Side-chain swaps in an antibody Fv against a DUF2007 protein

The target, a DUF2007 domain-containing protein from Rikenellaceae (possibly one domain of it): MDTTSTTSTSLVVLEAFDSPMRAEIAKSILDCAGIFCTLHGEYLSTIYSIGAFPTRLMVRPEDLDEARRLLEER

The starting Fv: VH: EVQLVESGGGLVKPGGSLRLSCAASGFTFSDYQMHWVRQAPGKGLEWVSSINPDGYTTYYADSVKGRFTISRDNSGNSLFLQMNSLRVEDTAVYYCARGGRGRGSPSPYTGFGNWGQGTLVTVSS VL: QSVLTQTPSASGTPGQRVTISCSGSRSNIGRSSVYWFQQFPGAAPQLLIYRDDKRPSGVPARFSGSKSDTSASLAISGLRSEDEAHYYCAALDVNRLQWVFGGGTKVTVL

Antibody residues carry the prefix H: (heavy) or L: (light) and are numbered sequentially along each chain; unprefixed residues are the target's. All structures and binding changes are computed, and none has been checked by experiment.

The site centers on two helical stretches. On the first, I29, C32 and A33 meet L:L92, L:V94, L:L97, L:W99 and H:Y59, while H:Q33 hydrogen-bonds to the C32 backbone. On the second, D63, E66 and R69 meet polar and charged light-chain residues. Each trial is compared with the reference, the best design so far, which is initially the starting Fv.

The first trial, R to L at position L:31 in CDR-L1, leaves predicted binding about the same. The arginine hydrogen-bonds to the backbone of L70 and E72, whereas leucine rests against R69 and E72. The trade appears even, and the swap is not kept.

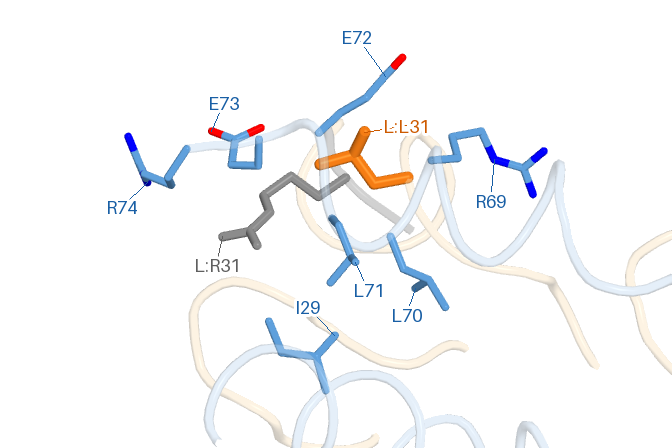
R to L at L:31 near R69, L70 and E72, with the old side chain gray, the new one orange and target residues blue. Dashes in these pictures mark polar contacts in a single prediction; a bond that most other predictions lack is treated as absent in the text.

In the same loop, R to W at position L:26 performs much like the reference in silico. The arginine has no lasting contact, and although tryptophan lies against R74, that brings no evident gain.

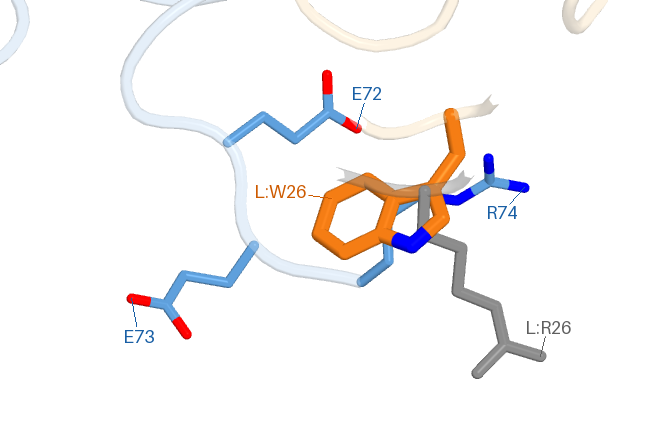
R to W at L:26, with E72, E73 and R74.

S to T at position H:105, in CDR-H3, also has little effect on predicted binding. Serine makes no consistent contact, and the slightly larger threonine only grazes F36.

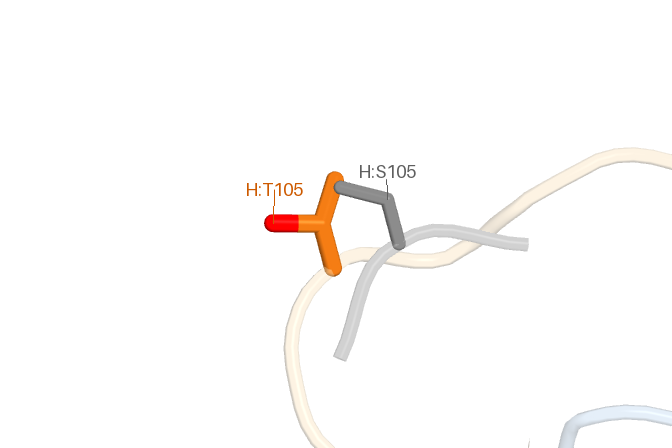
S to T at H:105, with the old binder laid onto the new pose and no target residue close enough to draw.

With R to P at position H:101, the complex is predicted to be about as stable as before. Arginine brushes G34; proline brushes G34, F36 and R60, and H:R103 settles against F36. These contacts seem too modest to matter, and the starting Fv remains the reference.

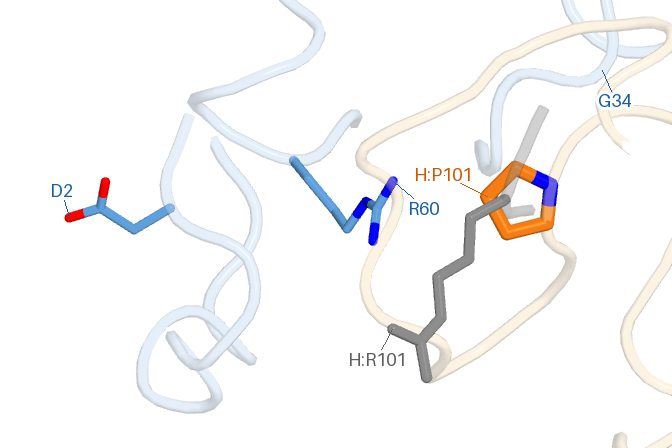
R to P at H:101, with D2, G34 and R60.

S to T at position L:32 is predicted to weaken binding. Serine sits at the fringe of R69 and L70. The threonine variant cannot be placed reliably on the target, so its contacts offer no explanation.

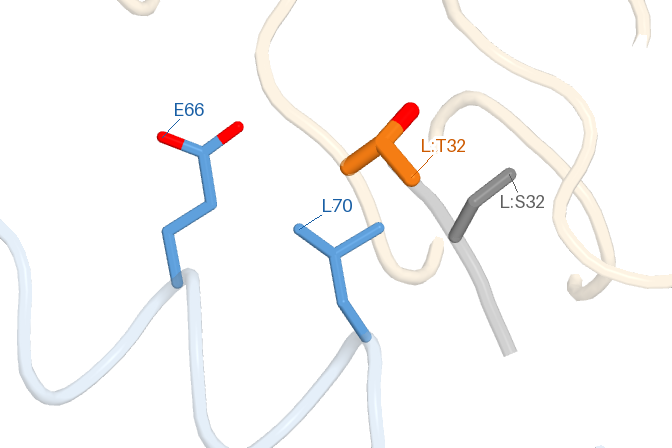
S to T at L:32, with E66 and L70.

G to N at position H:104 is predicted to boost binding greatly. Glycine has no lasting contact, but asparagine fits against S8, L11 and F36 and hydrogen-bonds to R60 and to both the side chain and backbone of T9. Its compact amide can donate and accept hydrogen bonds, which probably suits this partly polar patch of loops. In addition, the H:S105 backbone bonds to R60, L:R31 gains a backbone-to-backbone bond with L70, and L:R51 packs against D63. This variant becomes the reference.

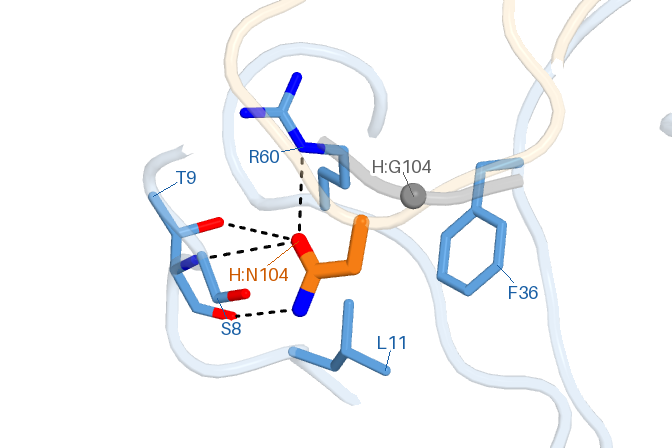
G to N at H:104, with S8, T9, L11, F36 and R60, and the old binder laid onto the new pose.

The variant with G to Y at position H:100 underperforms badly in silico. Tyrosine presses on G34, which glycine only skims, and H:N104 packs against R60. However, H:Q33 loses its hydrogen bonds to the D31 and C32 backbone, and L:R31 its backbone-to-backbone bond with L70. The ring may wedge the partners apart.

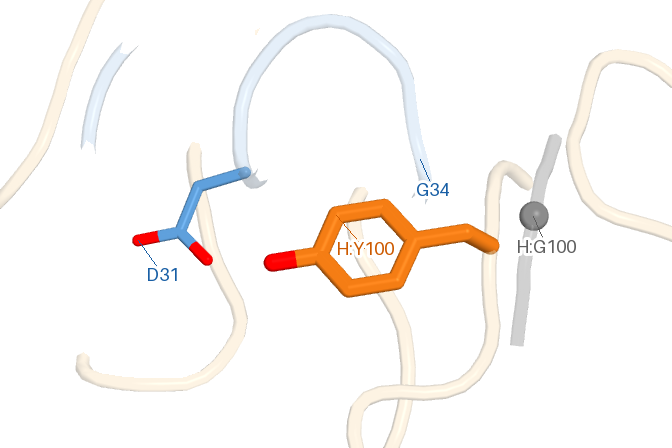
G to Y at H:100, with D31 and G34.

N to Y at position H:104 is predicted to diminish binding. Asparagine's packing and its hydrogen bonds to T9 and R60 disappear, and tyrosine finds no stable partner in this model. The loss of that network is the likely cost.

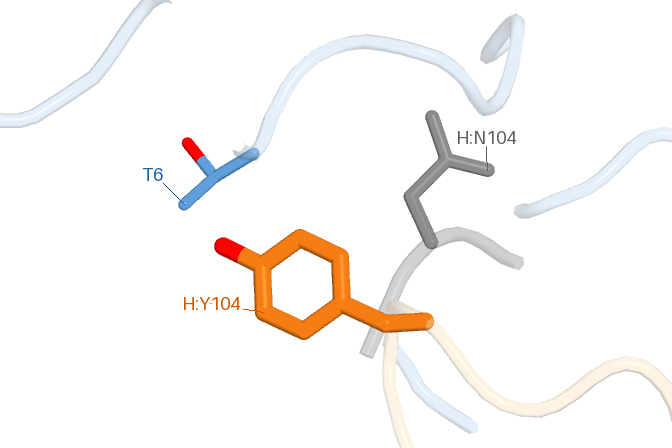
N to Y at H:104, with T6, and the old binder laid onto the new pose.

S to L at position L:33 is predicted to destabilize the complex severely. Serine hydrogen-bonds to E66, while leucine can only lean on it, and L:R51 stops packing against D63 and E66. A bulky nonpolar group probably deprives the carboxylate of a partner and crowds the neighboring arginine.

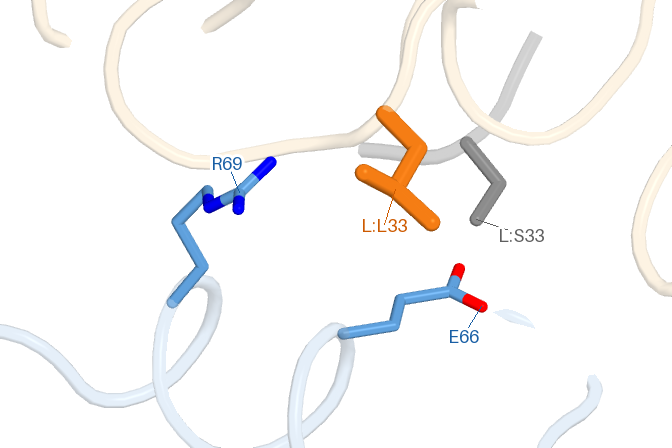
S to L at L:33, with E66 and R69.

R to L at position L:31, tried again now that H:N104 is present, is predicted to strengthen binding. Leucine gives up arginine's side-chain hydrogen bonds to the L70 and E72 backbone, keeps the backbone-to-backbone bond with L70, and packs against R74. Around it, L:R26 forms a salt bridge with E72, and both L:R26 and L:V94 close onto R74. Removing a positive charge may let the target's tail, which ends in arginine, settle here. Since the same swap was neutral earlier, its benefit seems to depend on context. It is carried forward in the new reference.

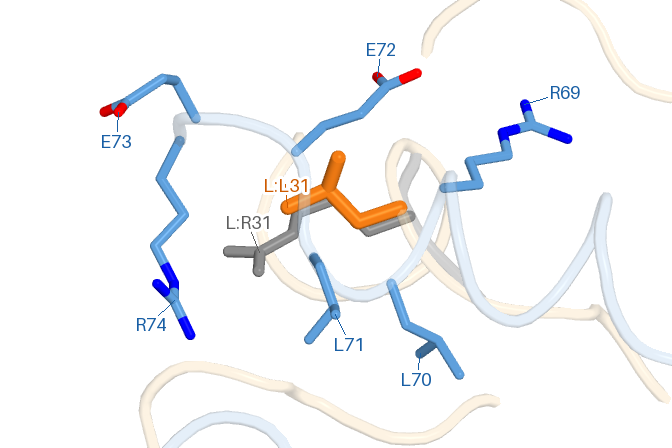
R to L at L:31, with target residues R69 through R74.

Predicted binding hardly moves with G to D at position L:30. Glycine just reaches R69, whereas aspartate forms a salt bridge and a backbone hydrogen bond with it, and L:L31 adds contact with E72. Because R69 already pairs with L:D52, another acid may add little. The reference stands.

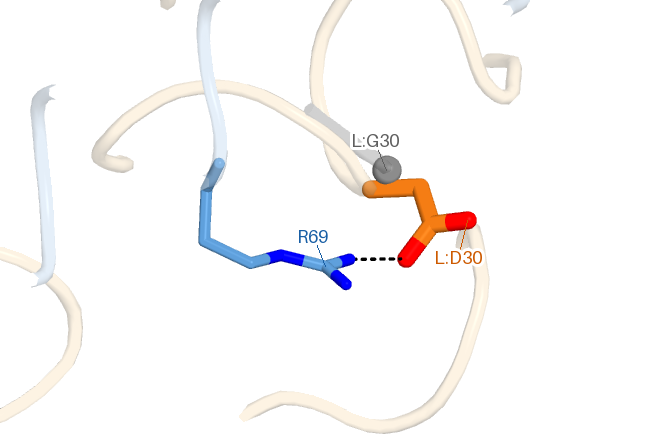
G to D at L:30, with R69.

After L to F at position L:31, the Fv is predicted to bind far more weakly. Phenylalanine retains the backbone bond with L70 and the contact with R74, and also reaches E72. Yet L:R26 loses its salt bridge with E72 and its hydrogen bond to the E73 backbone, suggesting that the ring intrudes on a neighbor's interactions.

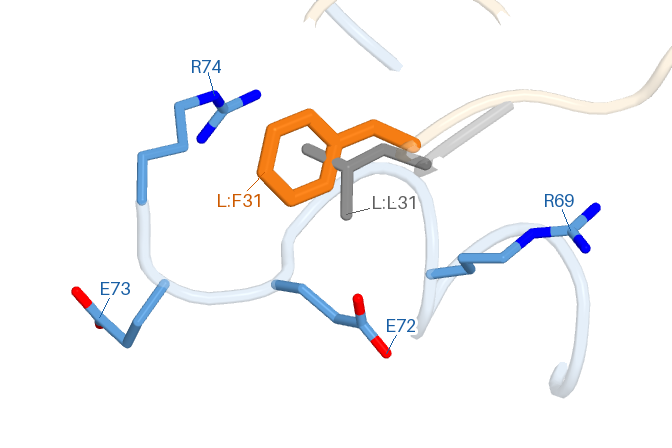
L to F at L:31, with R69, E72, E73 and R74.

N to Y at position H:104, repeated on the current reference, leaves predicted binding essentially unchanged. Tyrosine rests on T9 but lacks asparagine's hydrogen bonds there and its packing with L11, F36 and R60. The salt bridge between L:D52 and R69 also goes. Meanwhile H:R101 pairs with D63, though close to the like charge of R60, and the H:G102 backbone bonds to R60. These new contacts may offset the losses. Tyrosine improves on asparagine in neither setting, and H:N104 stays.

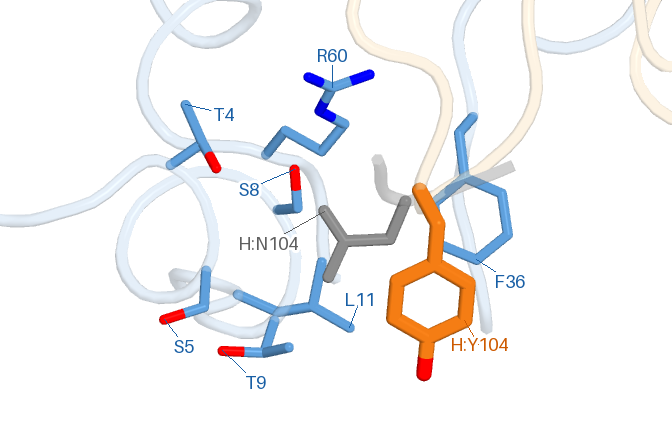
N to Y at H:104, with T9, L11, F36 and R60 among the residues drawn.

R to T at position L:26 underperforms in silico. Arginine now engages E72, E73 and R74, and the short, uncharged threonine holds none of them. H:N104 also loses its hold on L11, F36 and the T9 backbone, while H:R101 pairs with E62 and lies against the like-charged R60. Position L:26 tolerated tryptophan when its arginine was idle, so it probably matters once the tail is engaged.

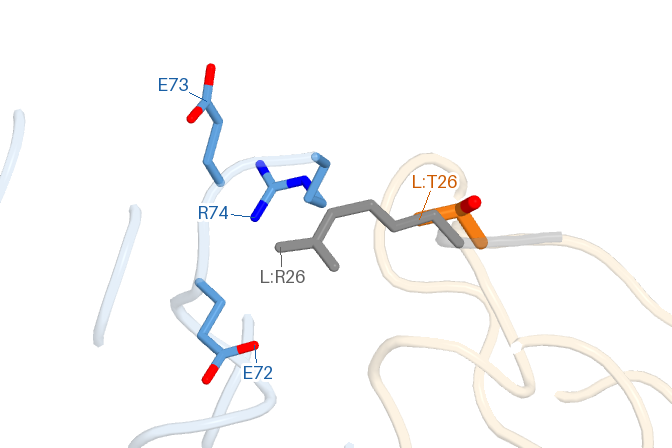
R to T at L:26, with E72, E73 and R74.

D to Y at position L:52, in CDR-L2, is predicted to weaken binding. The salt bridge with R69 vanishes, tyrosine makes no lasting contact, and L:L31 picks up E72. The acid may be useful partly because the positive L:K67 also lies near R69.

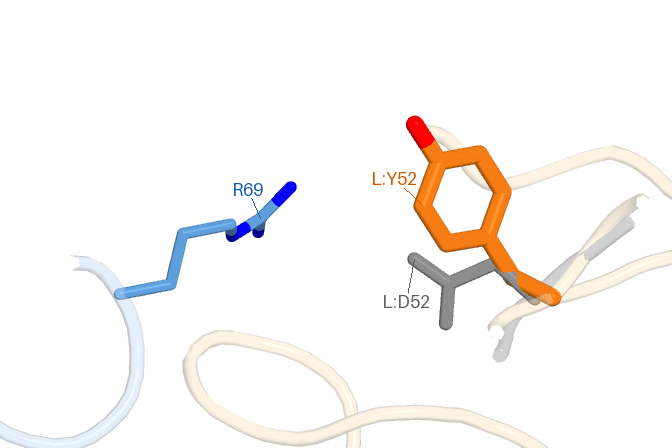
D to Y at L:52, with R69.

For G to A at position H:102, the prediction is a less stable complex. Both residues only graze F36, so the contacts do not explain the result; the loop may need glycine's backbone freedom.

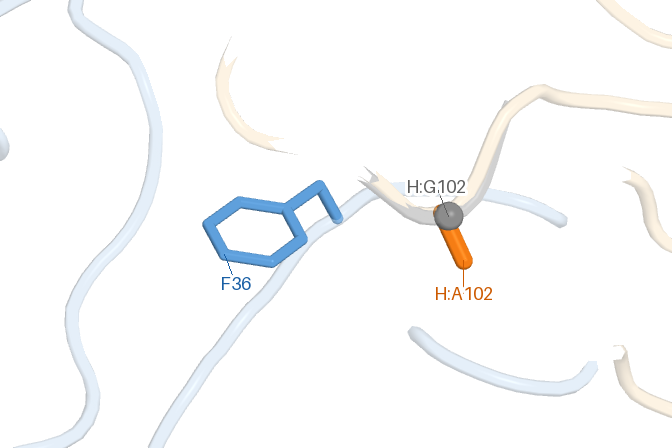
G to A at H:102, with F36.

The best design carries G to N at position H:104 and R to L at position L:31, and is predicted to bind far more tightly than the starting Fv.

Its sequence: VH: EVQLVESGGGLVKPGGSLRLSCAASGFTFSDYQMHWVRQAPGKGLEWVSSINPDGYTTYYADSVKGRFTISRDNSGNSLFLQMNSLRVEDTAVYYCARGGRGRNSPSPYTGFGNWGQGTLVTVSS VL: QSVLTQTPSASGTPGQRVTISCSGSRSNIGLSSVYWFQQFPGAAPQLLIYRDDKRPSGVPARFSGSKSDTSASLAISGLRSEDEAHYYCAALDVNRLQWVFGGGTKVTVL

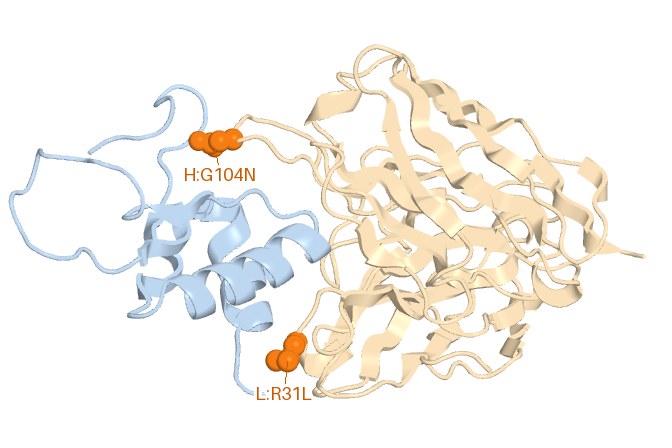
The final complex, with the target pale blue, the binder pale orange and the side chains that differ from the start as orange spheres.

For this target, the predictions favor a compact amide at H:104 to engage T9, L11, F36 and R60, and a medium-sized aliphatic residue at L:31 against R74, with arginine at L:26 reaching E72. Along the charged helix, they favor a small hydrogen-bonding residue at L:33 for E66 and an acid at L:52 for R69. The modelled interface also rests on residues that no trial varies: L:R51 pairing with D63 and E66, H:Q33 bonding to the D31 and C32 backbone, and the largely nonpolar cluster over I29, C32 and A33.

The predictions disfavor aromatic bulk at H:100, L:31 and L:52, leucine at L:33, and even an added methyl at L:32 or H:102. They favor a new contact mainly when the neighboring hydrogen bonds and salt bridges survive it.